The surface this binder covers is a patch of helices and neighbouring loops, greasy in the middle with several leucines and edged by polar and charged side chains. It belongs to an HPr family phosphocarrier protein from the bacterium Coprococcus catus; the sequence shown may be one domain of it. HPr proteins relay phosphate in the system many bacteria use to take up sugars. The binder is an antibody Fv, with a heavy chain (H:) and a light chain (L:).

No laboratory measurements stand behind this page: the structures and the binding effects are all computational predictions.

Target: MISAQVTIHTPHGLHLRPAGELAEEALKYRCRVSLAHGDKEISAKSLLGILSLCIRQDTEITVVCDGMDEQEALEGMVQFIEHL

Starting design: VH: DVQLQESGPSLVKPSQTLSLTCSVTGDISEDFLVSWIRKFPGNRLEYMGYVVSEDAAFYNPSLKSRISITRDTSKNQYYLDLNSVTTEDTATYYCANVLLDYWGQGTLVTVSA VL: DIVLTQSPATLSVTPGNSVSLSCRASQSVDKYLHWYQQKSHESPRLLIKYASTRLSGIPSRFSGSGSGTDFTLSINSVETEDFGMYFCQQSYDDVFTFGGGTKLEIK

Predicted starting complex, target first:
Amino acid sequence: MISAQVTIHTPHGLHLRPAGELAEEALKYRCRVSLAHGDKEISAKSLLGILSLCIRQDTEITVVCDGMDEQEALEGMVQFIEHL
Amino acid sequence: DVQLQESGPSLVKPSQTLSLTCSVTGDISEDFLVSWIRKFPGNRLEYMGYVVSEDAAFYNPSLKSRISITRDTSKNQYYLDLNSVTTEDTATYYCANVLLDYWGQGTLVTVSA
Amino acid sequence: DIVLTQSPATLSVTPGNSVSLSCRASQSVDKYLHWYQQKSHESPRLLIKYASTRLSGIPSRFSGSGSGTDFTLSINSVETEDFGMYFCQQSYDDVFTFGGGTKLEIK
């Protein structure tokens, strides 16, 4: 299990479009991919989960990857989020 | 397959609150989110918003001070409240999933004194 | 708001002929442009999502193209059941907006 912190820069945070793009990226990996903010941690593969975090612009979140391809997943997710 | 059905009053007086219910049946995925859309006379469509949870919803800024969208997941029902209506709120109201590929049949609401 | 301008407002066509419907966005919506058909007294029906992806069950005579600001819905060999209204809609921004529509009618 590995993790990294990233900041969400999209103008309206993780609203419907970027949340959907993020979920599609997470689905490329076999391991568990989670997002954490505050006292919540949800699956990054769940659109409803991502939206329920209510992430605003310039909010720092934690990406957590746990499984066989966790290194590739973390690198991919961090790079994807940075270029949303 | 998923079915959506709008229900509520067909006539509302100005300054009152328009309240509608969307009932959802069928094979509902965990990521199923409901939106409200309205179609004005003259074929103009306006997206109203969607609801995720009691504390998470998106509202069209044009309606933000007047609109509330809520859900009861135990009943698979979604609710639209539009406050302080005027005759300009006369429209056919639809509920749909957030991807807008499943639509209800629509319900015409007339706002008239 | 992102304004979608559809043209023409009305297309008159003889069944068997092909048509193209235009949707222009006031700013880039990338691939996040969708096409709907609405017949009289029916709800909108999604035909094409993400500019060019046809939904399951939609006849292959329907196709979409474009990206950014200029999008086209093409209908090859129009059939009588195709007459009705066609709307584009963008989902790039959470304030989804729709075009004014193109009416496809029999010539």

Residues are numbered sequentially along each chain as shown, not by an antibody scheme. Names without a prefix belong to the target.

In the starting model, the heavy chain covers the leucines. H:Leu33 rests on Leu48, H:Val52 touches Leu48, Leu51 and Ser52, and H:Val98 meets Leu16. H:Asp31 hydrogen-bonds to Ser46 and to the backbone of Leu48. The light chain takes the more polar side: L:Tyr32 contacts Arg17 and Glu21, L:Tyr92 contacts Arg17, L:Asp94 contacts His15 and Leu16, and L:Phe96 lies against Leu16.

Each mutant below carries one edit to the working design, the best so far. An edit predicted to improve binding is kept; any other is dropped.

Q: Predict the consequence of H:L99Y for target engagement. H:Leu99 sits in CDR-H3 and has no steady contact with the target.

A: Probably stronger engagement, so the edit joins the working design. H:Tyr99 now lies against Leu47. The likely reason is size: the larger aromatic side chain gives this position a nonpolar contact it lacked.

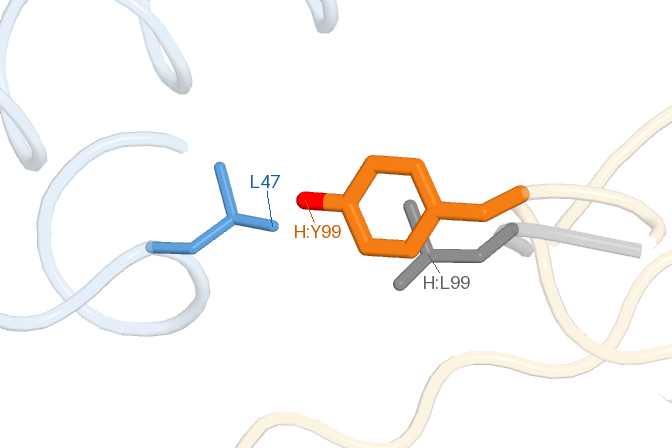
H:L99Y in close-up, with the old side chain in gray, the new one in orange and the target's Leu47 in blue. Here and below, any dashes link polar atoms that lie close in one sampled model; the text goes by what most predictions agree on, which may be fewer bonds.

Q: Explain whether the L:Y92D mutant gains or loses affinity for the target compared with the working design. L:Tyr92, in CDR-L3, touches Arg17 and hydrogen-bonds to it through its own backbone.

A: Neither; affinity is predicted to hold about level, and the working design stays as it is. L:Asp92 keeps the backbone hydrogen bond and adds a salt bridge with Arg17. The charge attraction may roughly offset the lost aromatic contact.

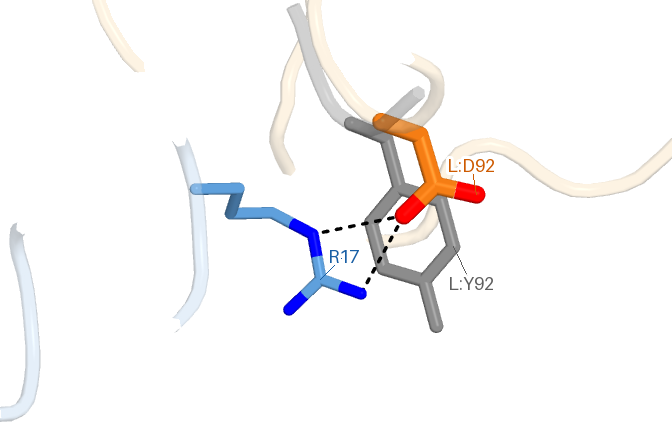
L:Y92D in close-up, with the target's Arg17.

Q: I'm worried L:Y32W might wreck binding. Should I be? L:Tyr32, in CDR-L1, lies against Arg17 and Glu21 and hydrogen-bonds to Glu21.

A: Yes, binding is predicted to worsen sharply, and the edit is dropped. The model gives no dependable placement for the mutant, so its new contacts can't be read. Tryptophan is aromatic too, but it is bulkier and lacks tyrosine's hydroxyl, which may be what Glu21 misses.

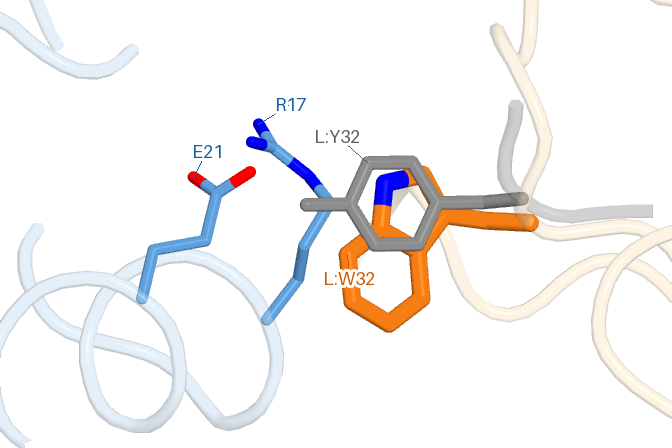
L:Y32W in close-up, with the target's Arg17 and Glu21.

Q: Predict the consequence of H:V52H for target engagement. H:Val52, in CDR-H2, nestles against Leu48 and Leu51.

A: Probably much weaker engagement; the working design keeps its valine. No trustworthy binding arrangement emerges for the mutant. Histidine is larger and more polar than valine, a likely mismatch beside two leucines.

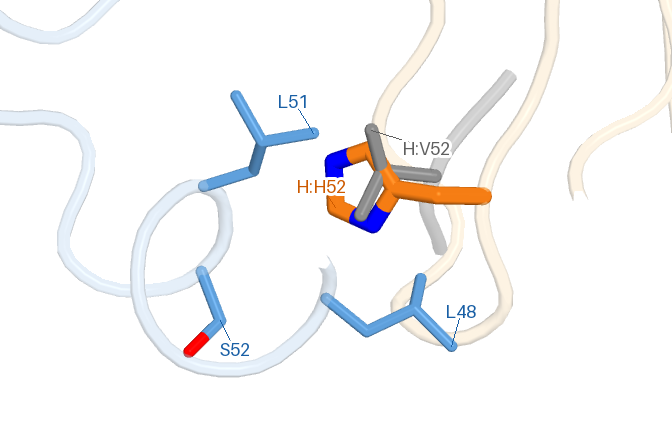
H:V52H in close-up, with the target's Leu48, Leu51 and Ser52.

Q: Does the L:Y92T mutant gain or lose affinity compared with the working design? As before, L:Tyr92 touches Arg17 and holds it with a backbone hydrogen bond.

A: Neither, by prediction; affinity is about the same, and the edit is not carried forward. L:Thr92 makes only faint contact with His15 and Arg17. Elsewhere, L:Tyr32 gains a hydrogen bond to Arg17 and L:Asp93 comes to rest on His12. These gains may make up for the smaller side chain.

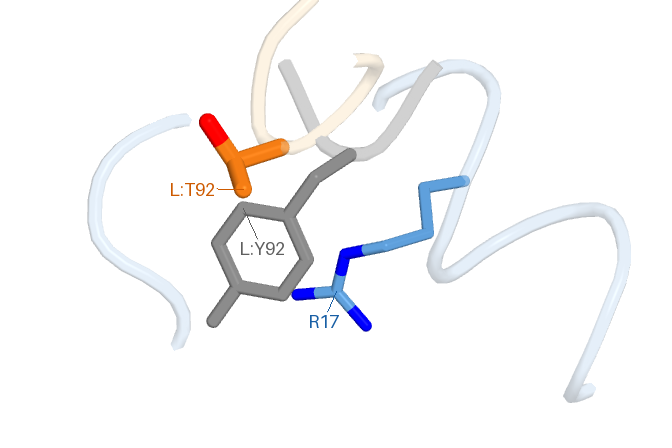
L:Y92T in close-up, with the target's Arg17.

Q: Might H:L33F wreck binding? H:Leu33, in CDR-H1, sits against Leu47 in the working design.

A: Yes, a steep loss is predicted, and leucine stays. The mutant's position on the target is too uncertain to read contacts from. Phenylalanine is also nonpolar, so greasiness is not the issue; its larger ring may simply not fit.

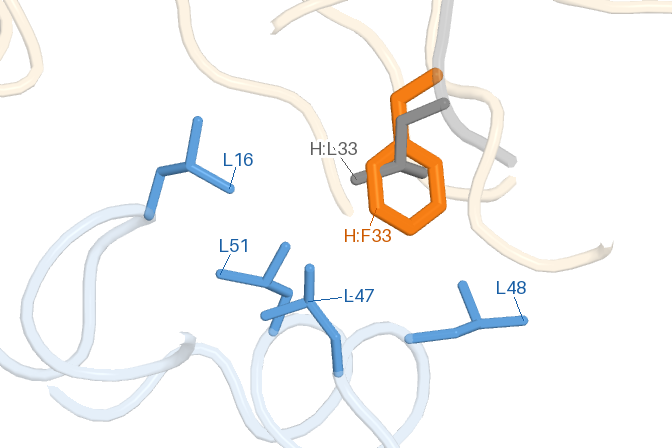
H:L33F in close-up, with the target's Leu16, Leu47, Leu48 and Leu51.

Q: Predict the consequence of L:Y32M for target engagement. L:Tyr32 still contacts Arg17 and Glu21, with a hydrogen bond to Glu21.

A: Probably far weaker engagement, so tyrosine remains. The model again fails to settle on a reliable pose. Methionine has neither the ring nor the hydroxyl. Since tryptophan fares badly here as well, losing the hydroxyl is a reason that would fit both mutants.

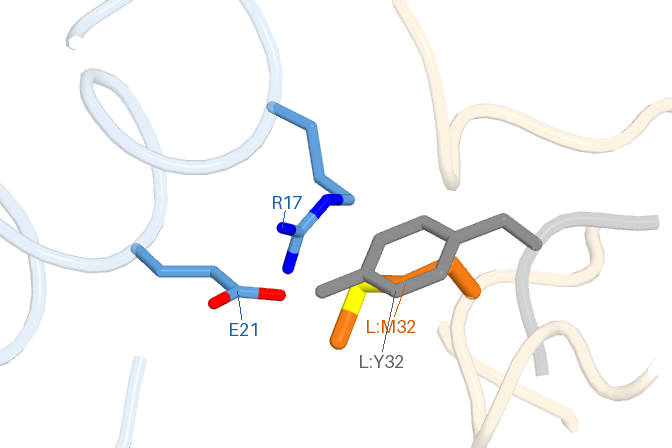
L:Y32M in close-up, with the target's Arg17 and Glu21.

Q: Explain whether the H:V98S mutant gains or loses affinity compared with the working design. H:Val98, in CDR-H3, presses on Leu16.

A: It is predicted to lose a great deal of affinity, and the edit is dropped. The mutant has no well-defined placement. Serine is smaller and polar, so it probably offers Leu16 a poorer nonpolar partner.

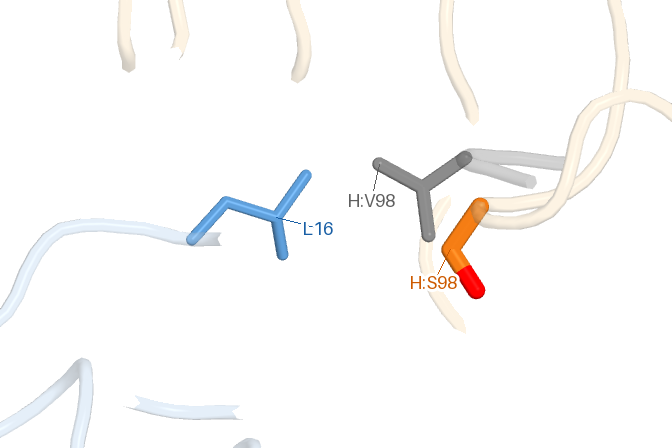
H:V98S in close-up, laid onto the earlier design's pose, with the target's Leu16.

Q: I'm worried H:Y50G might wreck binding. Should I be? H:Tyr50, in CDR-H2, also leans on Leu16.

A: Yes, binding is predicted to worsen severely, and the working design is unchanged. No arrangement of the mutant can be trusted. Glycine has no side chain beyond a hydrogen, so the contact H:Tyr50 makes with Leu16 has nothing to replace it.

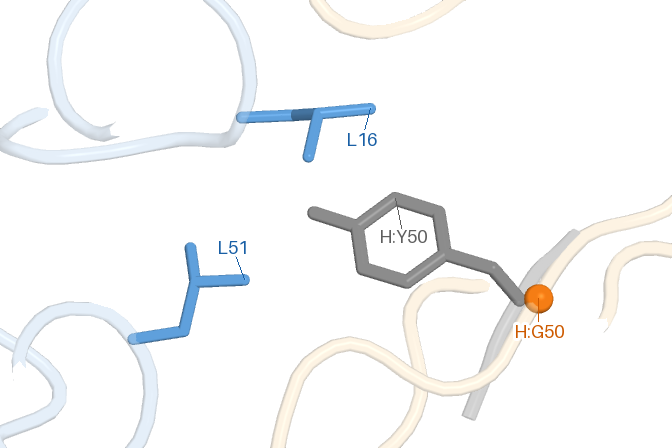
H:Y50G in close-up, laid onto the earlier design's pose, with the target's Leu16 and Leu51.

Q: Predict the consequence of H:L33D for target engagement. The residue replaced is again H:Leu33, which rests on Leu47.

A: Probably much weaker engagement; leucine stays once more. The model cannot place this mutant with confidence. Aspartate is charged, and burying a charge among leucines is usually costly. With phenylalanine also failing, both polarity and size seem to matter here.

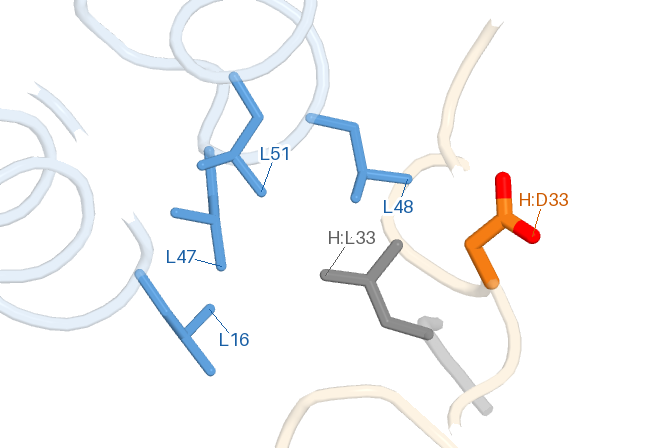
H:L33D in close-up, with the target's Leu16, Leu47, Leu48 and Leu51.

Q: Does the H:D31Y mutant gain or lose affinity compared with the working design? H:Asp31, in CDR-H1, touches Leu47, and its side chain hydrogen-bonds to the backbone of Leu48.

A: It is predicted to lose affinity, though less drastically than the steepest falls above, and the edit is dropped. H:Tyr31 lies against Ser46 instead, without the bond to Leu48. Losing that polar link is the likely reason.

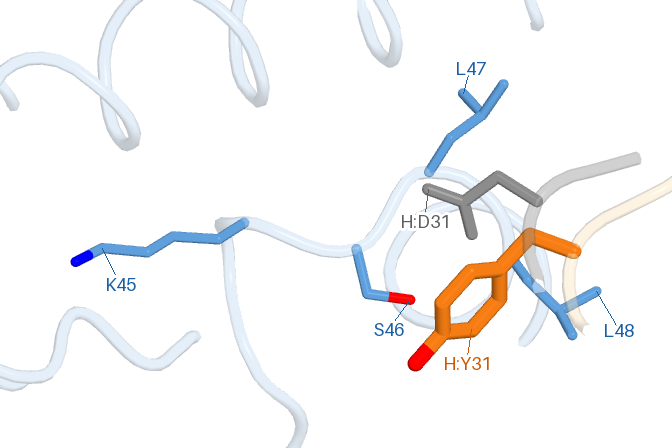
H:D31Y in close-up, with the target's Lys45, Ser46, Leu47 and Leu48.

Q: Should I worry that L:D94N might wreck binding? L:Asp94, in CDR-L3, touches and hydrogen-bonds to His15, and its side chain also hydrogen-bonds to the backbone of Leu16.

A: Yes, a large loss is predicted, and aspartate stays for now. The mutant's pose is not reliable. Asparagine is nearly the same size and can still hydrogen-bond, but it carries no charge. The contacts alone do not explain so big a drop.

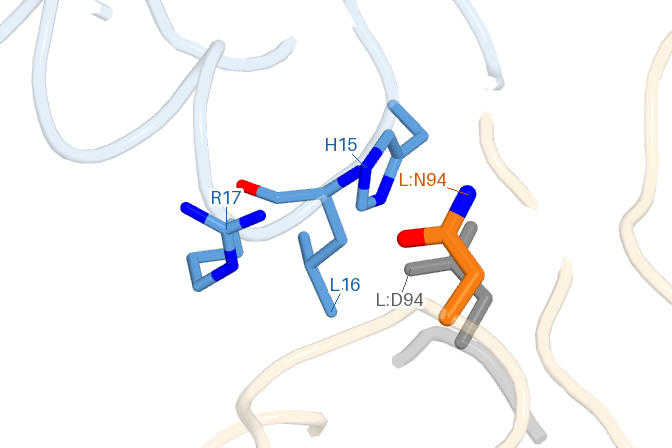
L:D94N in close-up, laid onto the earlier design's pose, with the target's His15, Leu16 and Arg17.

Q: Predict the consequence of L:D94P for target engagement. The same L:Asp94 is replaced, with its contacts to His15 and the backbone of Leu16.

A: Probably stronger engagement, and the working design now takes proline here. L:Pro94 rests on His12 and His15, while H:Tyr50 gains a contact with Leu51. The aspartate's hydrogen bonds are evidently not essential in the model. Nonpolar contact with the two histidines may help, but asparagine's failure remains unexplained.

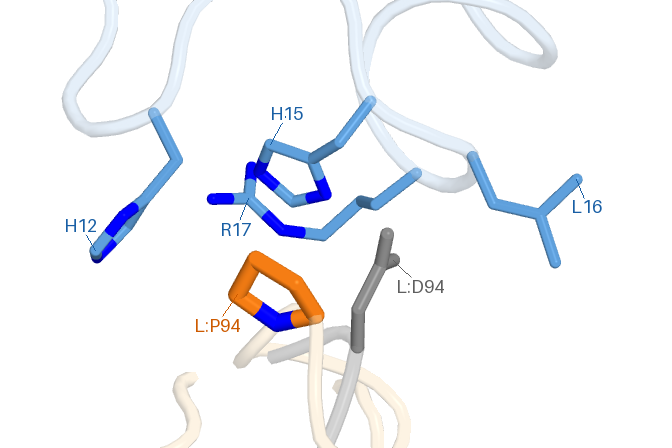
L:D94P in close-up, with the target's His12, His15, Leu16 and Arg17.

Q: Explain whether the H:S53T mutant gains or loses affinity compared with the working design. H:Ser53, in CDR-H2, has no steady contact with the target.

A: It is predicted to gain affinity, and threonine is kept. H:Thr53 only grazes Leu48 and Ser52, and H:Tyr50 gives up its contact with Leu51. Threonine's extra methyl group may add a little nonpolar surface near Leu48, but contacts this faint explain the gain only weakly.

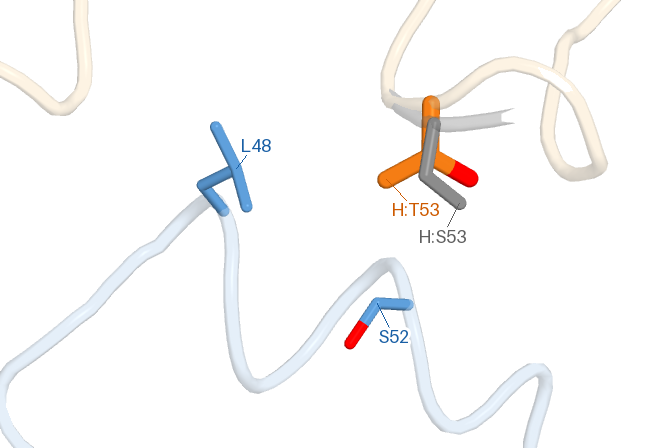
H:S53T in close-up, with the target's Leu48 and Ser52.

Q: I'm worried H:A56I might wreck binding. Should I be? H:Ala56, in CDR-H2, makes only slight contact with Cys54.

A: Yes, binding is predicted to worsen greatly, so alanine stays. The mutant yields no dependable pose. Isoleucine is much bulkier than alanine and may crowd this edge, though the old contact is too slight to show why the loss is so large.

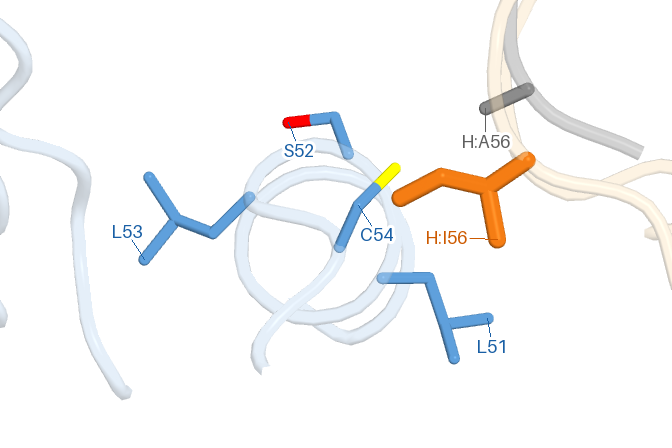
H:A56I in close-up, laid onto the earlier design's pose, with the target's Leu51, Ser52, Leu53 and Cys54.

The best design overall therefore carries H:L99Y/S53T and L:D94P. It is predicted to bind far better than the starting design, and the model is confident in its interface.

Final design: VH: DVQLQESGPSLVKPSQTLSLTCSVTGDISEDFLVSWIRKFPGNRLEYMGYVVTEDAAFYNPSLKSRISITRDTSKNQYYLDLNSVTTEDTATYYCANVYLDYWGQGTLVTVSA VL: DIVLTQSPATLSVTPGNSVSLSCRASQSVDKYLHWYQQKSHESPRLLIKYASTRLSGIPSRFSGSGSGTDFTLSINSVETEDFGMYFCQQSYDPVFTFGGGTKLEIK

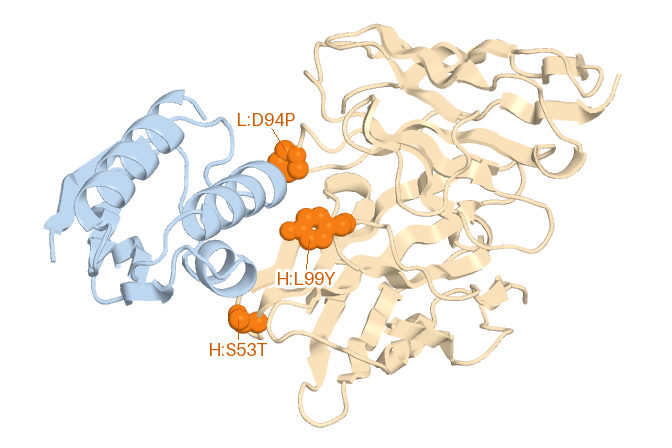
The whole final complex, with the target in pale blue, the binder in pale orange and the side chains that differ from the start as orange spheres.

Q: What does this target want from a binder?

A: The predictions favor a snug, nonpolar heavy chain over the leucines. Leucine at H:33 and valine at H:52 and H:98 hold that surface, and the bulkier or more polar replacements tried there are all predicted to cost a great deal. Tyrosine at H:50 covers Leu16, and glycine is a poor substitute. Tyrosine at H:99 is favored for reaching Leu47. Threonine at H:53 helps for less obvious reasons, and H:56 seems to want something small.

Polar groups suit the edges. Aspartate at H:31 is favored for its hydrogen bonds to Ser46 and the backbone of Leu48. Tyrosine at L:32 is favored beside Arg17 and Glu21, where neither tryptophan nor methionine replaces it. L:92 is forgiving: tyrosine, aspartate and threonine come out about level. At L:94, proline is preferred to aspartate and asparagine is best avoided, for reasons the contacts leave open. L:Phe96 lies on Leu16 throughout the starting and final models, but no edit tests it.